Side-chain requirements for a minibinder against a leucine-rich repeat protein

The strands and loops at this site, on a leucine-rich repeat domain-containing protein, mix exposed aromatic and hydrophobic side chains with acidic and basic ones. A binder has to cover the nonpolar patches without stranding the charges beside them. Here a helical minibinder of 78 residues is mutated, and each variant is compared with the current lead, the best design up to that point. All structures and effects come from computational prediction, and none is confirmed by experiment.

Target sequence: MVNAQKYIENNFSKDDRKTNASNKDLVGSLGLSEYSDLEELIIESNQITNLIFSEKNKNITKIEAYDNQLTDLNFLINLPNPEKLKWLGVYQNQITSNDLEVLSPFVNCEMLSIGKNNINGHSSSLRYWTSLKRLDL

Starting binder sequence: MSEAEKELVREFEKAKNEVIAQVREAGKTGDEEANREADESVDELIGELIEAKKTVSPETREILRLFVNAVLYARAKR

Structure prediction before any mutation:
């Protein structure tokens, strides 16, 4: 098991636009607030429990985090420019939510994958995100 | 990639294409049972891909990651 924060700090520069830490046996919380140029976060197939963004994360366009241990979507609240997010993949996590309203600002999201979680979100929230399905492949 | 990994990729690519086709057809009909069956096929294939990625070279792992993305994308677009 590898501490997620230490791995990212040891393997990536804070001015990197992309981080690919797929399948690195990462555990724990991952704070990305100092990675202000980051656009694409690829951390799928780890054991990460929490993501932390800040208002400095102005350029996020892709979060690929399937097969982790995330428990909620609260990390999305801190993204300052949600209209830039094109890809949100949190398939197969431990997300529990009865309200998917947190997703409503992501109006330009082309791919949103939230399957294999514990979500009981209202169908009206899913209706908002279905308007995003008309974007090109 | 080894020859064994090349064969694994070919088998998963074929399965990926079959599942994507199933998802797209079920989405066109709107049939509730067909969509449930397609969702089960997606979940089964993704589980197999995730497990296979654990034991292959980094090059092959990247290919299988993209297969996962393609399958999830097809379901999201349904």
């Amino acid at each position: 098991m590898v501490n997620a924060q230490k791995y990212i700090e040891n393997n990536f520069s804070k001015d990197d636009r992309k981080t690919n830490a797929s399948n690195k046996d990462l555990v724990g919380s991952l704070g990305l607030s100092e990675y202000s140029d980051l656009e694409e976060l690829i951390i799928e197939s780890n054991q990460i429990t929490n993501l932390i963004f800040s208002e400095k994360n102005k350029n996020i366009t892709k979060i690929e985090a399937y097969d982790n241990q995330l428990t909620d979507l609260n990390f999305l609240i801190n993204l300052p420019n949600p209209e830039k997010l094109k890809w949100l993949g949190v398939y197969q996590n431990q997300i529990t939510s009865n309200d998917l309203e947190v997703l409503s600002p992501f109006v330009n999201c082309e791919m949103l994958s939230i399957g294999k979680n514990n979500i009981n979100g209202h169908s009206s929230s899913l209706r908002y995100w279905t308007s995003l399905k008309r974007l090109d492949l | 990639m080894s020859e064994a990994e090349k064969e694994l990729v070919r088998e998963f690519e074929k399965a990926k294409n079959e599942v994507i086709a199933q998802v797209r057809e079920a989405g066109k009909t709107g049939d509730e049972e067909a969509n449930r069956e397609a969702d089960e096929s997606v979940d089964e294939l993704i589980g197999e891909l995730i497990e296979a990625k654990k034991t292959v070279s980094p090059e092959t792992r990247e290919i299988l990651r993209l297969f996962v993305n393609a399958v999830l994308y097809a379901r999201a677009k349904r």

The binder initially meets the target through helix 2 (D43, I46, I50 and K53) and helix 3 (R61, R65, V68, N69, L72 and Y73). Mutations always refer to the binder.

For the L72->I variant, the predicted strength of binding shrinks sharply. Leucine at this helix 3 position rests against target Y91, whereas isoleucine meets target M111 and S113. The binder shifts, and its Y73 leaves target W87. Branching closer to the backbone may leave isoleucine the wrong shape to reach Y91.

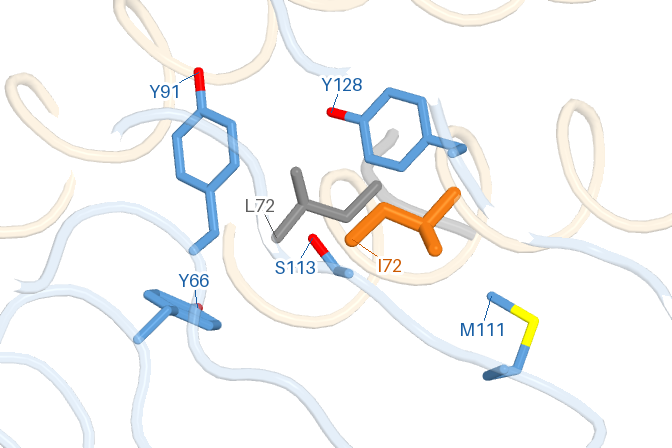
L72->I near target Y66, Y91, M111 and S113, with the old side chain in gray, the new one in orange and target residues in blue. Here and below, any dashes link polar atoms that lie close in one sampled model; the text goes by what most predictions agree on, which may be fewer bonds.

All told, the K77->Q variant is predicted to bind the target more strongly. The lysine, at the end of helix 3, only grazes target E110, K133 and L137. Glutamine hydrogen bonds to the backbone of target E110 as the binder repositions, so a neutral amide seems to offer a better anchor. This variant becomes the current lead.

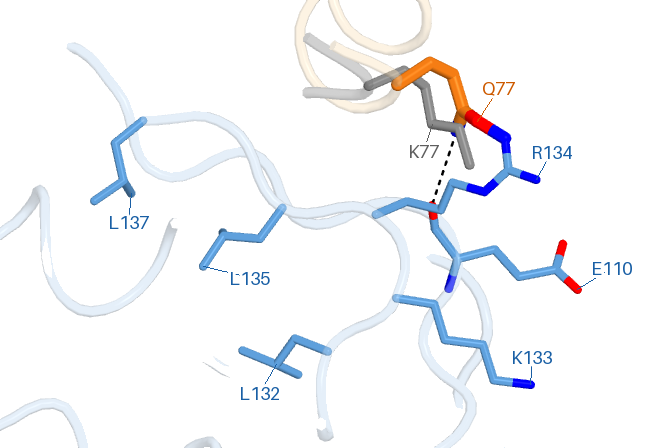
K77->Q with target E110, K133, R134 and L137.

Relative to the current lead, I50->M/V68->M/A76->K/R78->S makes the binder a much poorer predicted partner for the target. No reliable arrangement of the complex emerges. In the lead, binder I50 and V68 both lie against target Y66, A76 skims target M111, and R78 is near the like-charged target R127. The loss cannot be assigned to any one mutation.

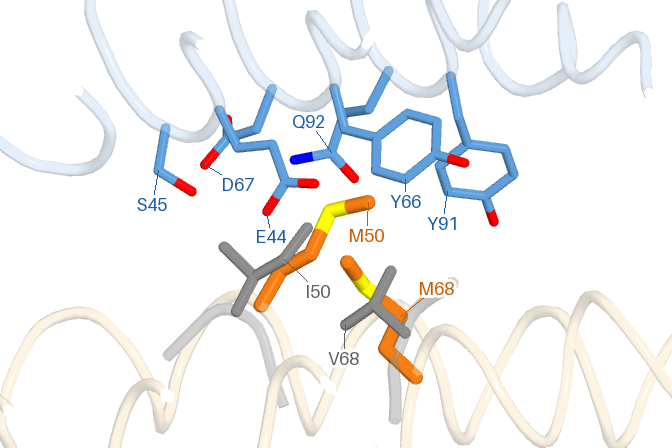
I50->M and V68->M with target Y66, D67 and Y91.

If the binder undergoes I50->R, its complex with the target is expected to form far less readily. Isoleucine on helix 2 fits against target Y66 and D67. Arginine could in principle pair with that aspartate, yet the variant cannot be placed with confidence, suggesting that nonpolar packing matters more here.

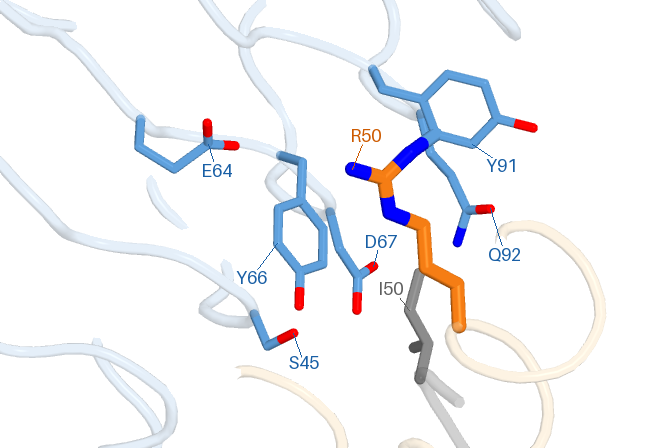
I50->R with target S45, Y66, D67 and Y91.

For A76->M, the model returns greatly impaired binding. Alanine, late in helix 3, makes only glancing contact with target M111, L112 and R134. Methionine packs against M111, and binder K54 gains a salt bridge to target D67, but binder Q77 loses its backbone hydrogen bond. The longer side chain may prop this end of the helix away from the target.

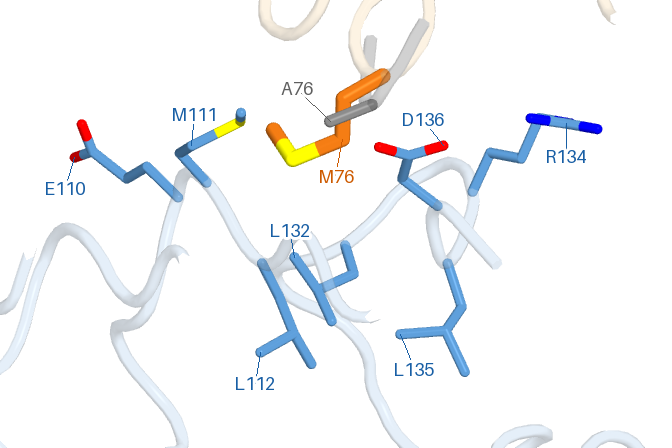
A76->M with target E110, M111, L112 and R134.

The modelled complex between the target and the A76->S variant is tighter than that of the current lead. Serine, like alanine, just brushes target M111 and L112, so the contacts do not explain the gain, although its small hydroxyl may suit the nearby backbone. The mutation is carried forward.

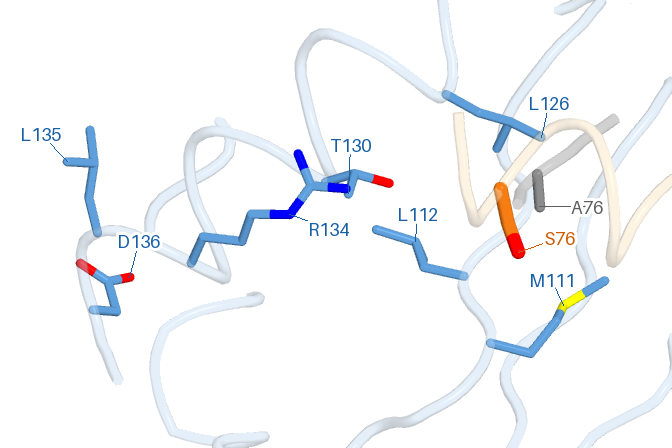
A76->S with target M111, L112 and R134.

For the R75->Y variant, the predicted strength of binding declines. Arginine on helix 3 scarcely reaches target Y91, while tyrosine packs against target D136 and hydrogen bonds to it. The added contacts leave the decline unexplained.

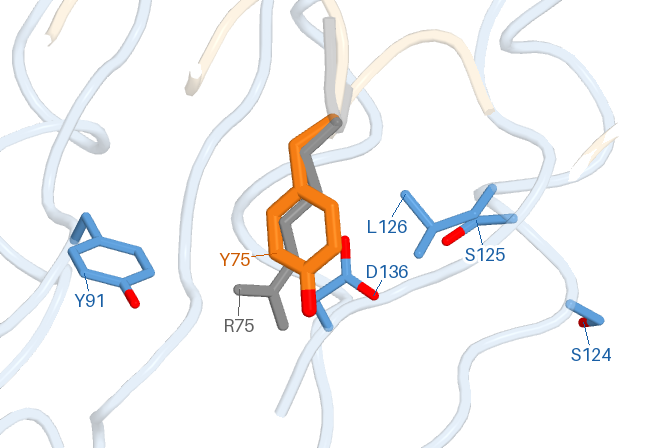
R75->Y with target Y91 and D136.

All told, the R65->E variant is predicted to bind much more weakly. This helix 3 arginine lies across target I42, E44 and E64 and forms a salt bridge with E64. Glutamate gives up those contacts and puts a negative charge beside E44, while binder N69 loses its hydrogen bond to E64. Repulsion from the acidic patch is the likely cause.

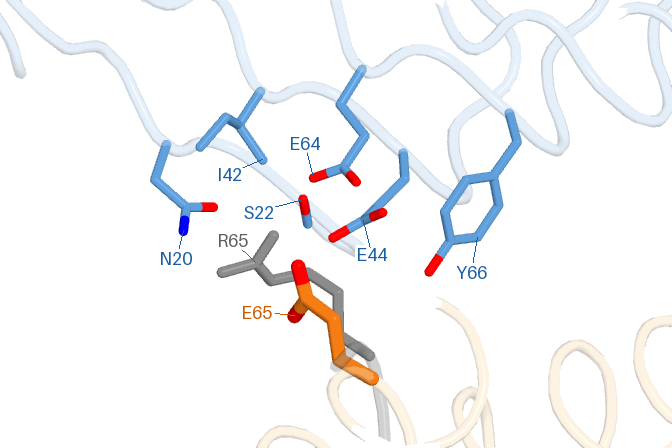
R65->E with target I42, E44, E64 and Y66.

Relative to the current lead, I50->V/K53->E/R61->I/Y73->R is computed to be a far poorer binder, with no dependable binding geometry. In the lead, binder K53 pairs with target E44 and hydrogen bonds to target S45, while R61 touches target N23 and Y73 covers target W87 and M111. Reversing the charge at 53, charging position 73 and shortening I50 could each contribute.

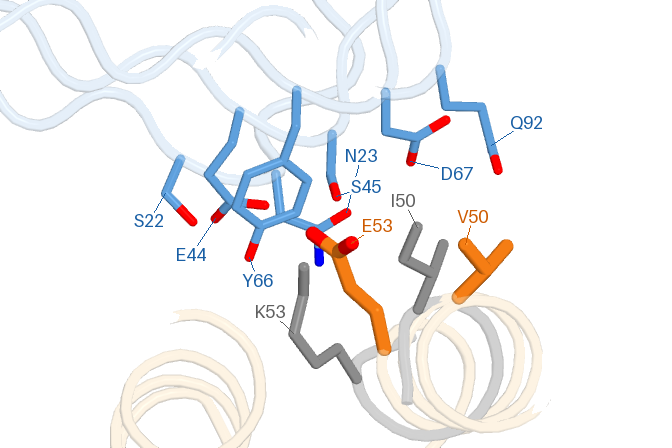
I50->V and K53->E, laid onto the earlier design's pose, with target E44, S45, Y66 and D67.

If the binder undergoes V68->L, its complex is expected to form much less readily. Both side chains reach target Y66 from helix 3. With leucine, however, binder I50 leaves Y66, K53 loses its hydrogen bond to target S45, and R65 leaves target I42, although K54 pairs with target D67. The extra carbon appears to crowd a closely fitted region.

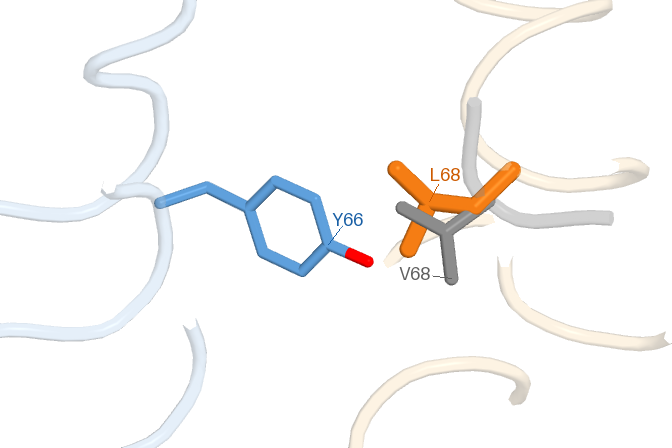
V68->L with target Y66.

For I50->E, the model gives severely impaired binding and no trustworthy placement of the binder. Glutamate replaces the nonpolar contact with target Y66 and would bring a like charge toward target D67. Since arginine also fares badly, the position seems to need hydrophobic character rather than either charge.

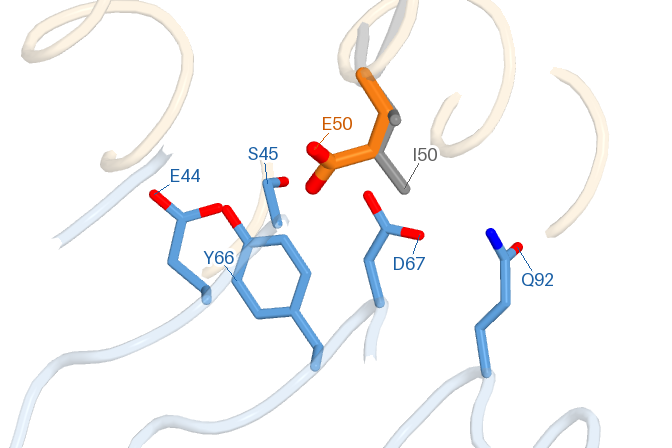
I50->E, laid onto the earlier design's pose, with target E44, Y66 and D67.

The complex between the target and the I50->V/R61->M/N69->D/S76->E variant is predicted to be far looser than that of the current lead. Its geometry is uncertain. Binder N69 ordinarily hydrogen bonds to target E64 and rests on target W87, so aspartate would probably set acid against acid. The other mutations, including another change at I50, prevent a firm attribution.

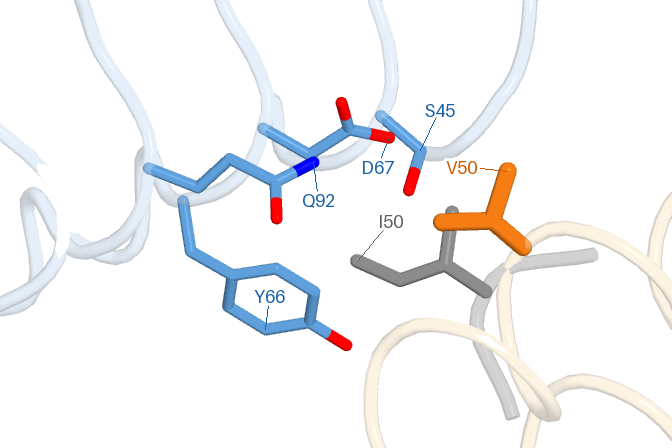
I50->V, laid onto the earlier design's pose, with target S45, Y66, D67 and Q92.

For the S76->L variant, the computed strength of binding falls steeply. Leucine exchanges serine's light touch for packing on target M111 and R134, but binder Y73 parts from target W87 and Q77 loses its hydrogen bond to target E110. As with methionine, bulk here seems to displace more useful neighboring contacts.

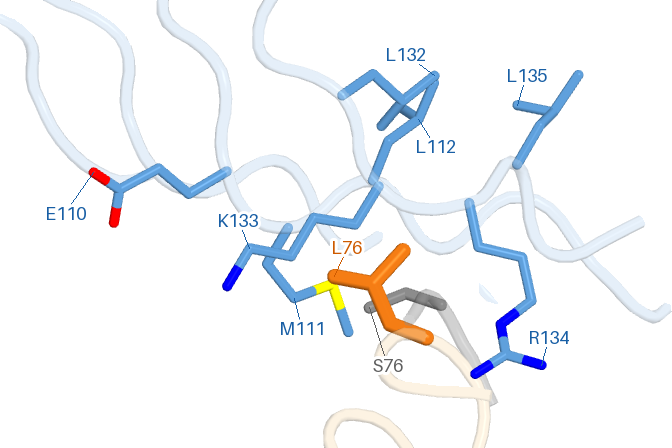
S76->L with target E110, M111, L112 and R134.

All told, the E62->P variant is predicted to bind far more weakly. Glutamate hardly contacts target N20, and proline has no persistent partner. Binder R65 loses its packing on target E64, while K54 gains a salt bridge to target D67. Proline lacks a backbone amide hydrogen and may distort the part of helix 3 that presents R65.

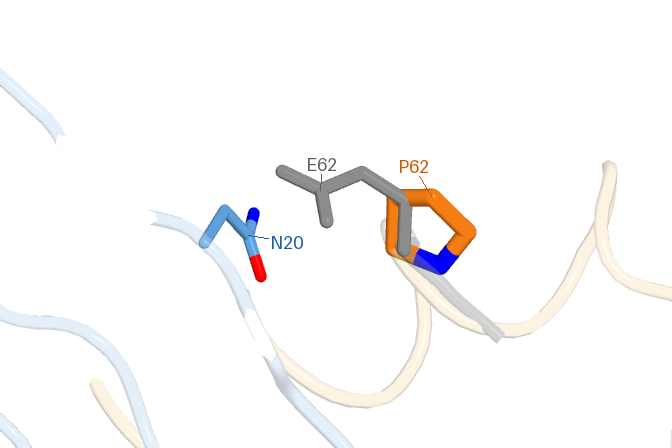
E62->P with target N20.

Relative to the current lead, I46->L/L66->G/L72->F/R75->Q makes the binder a better predicted partner for the target. Phenylalanine keeps leucine's contact with target Y91 and extends to target Y66, M111 and S113. Binder L46 stays on Y91, position 66 remains without a steady contact, and Q75 grazes target D136. On helix 2, binder E32 gains a salt bridge to target R134 and N35 packs against it, though D39 approaches the like-charged D136. Binder R65 loses packing on target I42 and E64. The broad aromatic contact is a plausible contributor, but no mutation is tested alone. All four are carried forward.

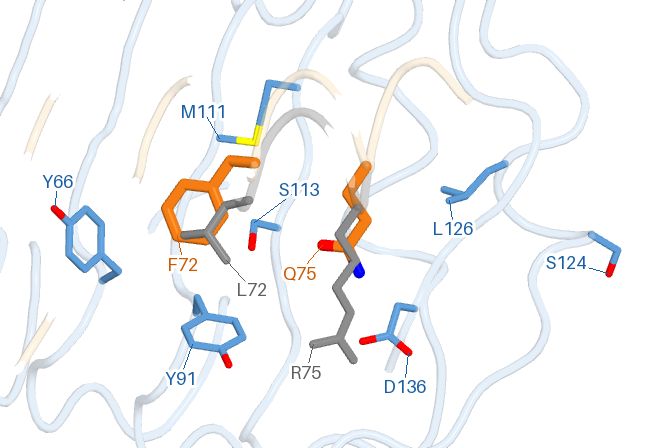
L72->F and R75->Q with target Y66, Y91, M111, S113 and D136.

If the binder undergoes N35->L/L46->Y/R61->S/Y73->M, its complex is expected to form far less readily. Tyrosine at 46 retains target Y91, adds Y66 and Q92, and hydrogen bonds to target E44, while methionine at 73 keeps target W87 and M111. However, binder position 35 moves from target R134 to R127, position 61 loses target N23, and the salt bridge from binder E32 disappears. These losses may outweigh the gains, though the individual effects are unresolved.

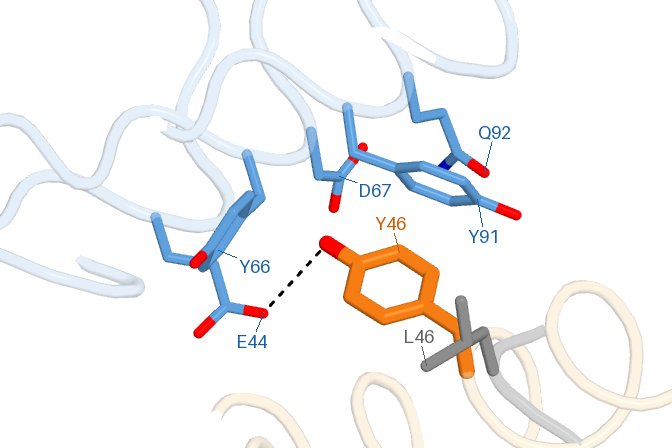
L46->Y with target E44, Y66, Y91 and Q92.

For S76->D, the model indicates impaired binding. In the current lead, the serine now packs on target M111 and hydrogen bonds to the backbone of target L112. Aspartate keeps both contacts and adds target L132, but binder E32 and N35 release target R134, and D39 leaves target D136. A larger, charged group may unsettle this edge of the interface.

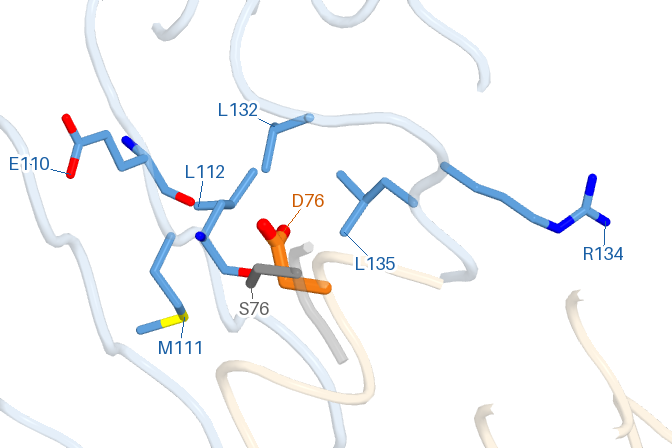
S76->D with target M111, L112, L132 and R134.

The modelled complex between the target and the L46->F/R61->A/F72->N/Q77->Y variant is much less tight than that of the current lead. Asparagine at 72 hydrogen bonds to target S113 and keeps M111 but abandons target Y66 and Y91. Binder F46 still meets Y91, Y77 preserves the bond to the backbone of target E110, and A61 loses target N23. The binder shifts, and its E32 and N35 leave target R134. Reduced aromatic packing is a plausible cause, but it is not isolated.

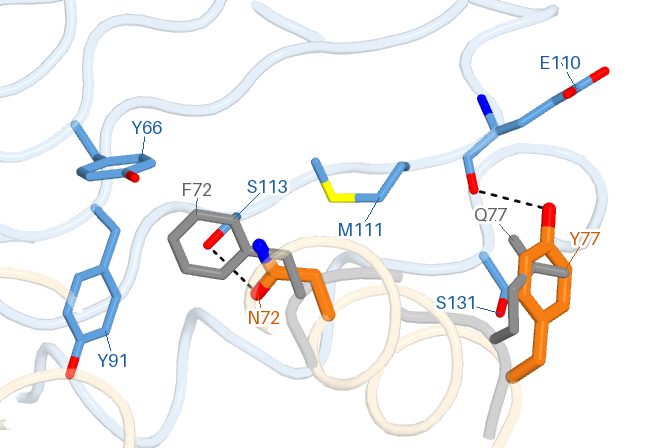
F72->N and Q77->Y with target Y66, Y91, E110, M111 and S113.

The best design overall carries I46->L/L66->G/L72->F/R75->Q/A76->S/K77->Q. It is predicted to bind far better than the starting design, with a confidently modelled interface.

Final binder sequence: MSEAEKELVREFEKAKNEVIAQVREAGKTGDEEANREADESVDELLGELIEAKKTVSPETREILRGFVNAVFYAQSQR

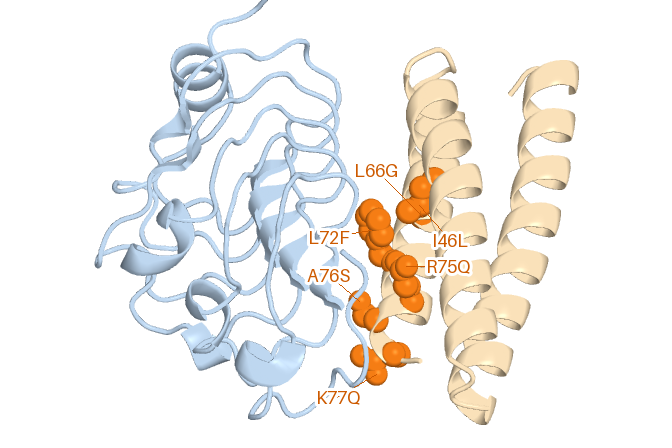
The final complex, with the target in pale blue, the binder in pale orange and side chains that differ from the start as orange spheres.

For this target, the predictions favor a closely fitted nonpolar center over its Y66 and Y91, formed by binder I50, V68, L46 and F72, with the last two supported only as part of a combined change. Binder Y73 extends this surface over target W87 and M111. The acidic patch at target E44 and E64 is matched by positive R65 and K53 and the neutral amide of N69, though only R65 is tested alone. At the end of helix 3, a small serine at 76 and glutamine at 77 suit the target backbone at L112 and E110, while binder E32 and N35 engage target R134.

The predictions disfavor either charge at binder position 50, an acid at 65, leucine at 68, isoleucine at 72, tyrosine at 75, bulk or negative charge at 76, and proline at 62. An added contact is best judged by whether the neighboring interactions survive it.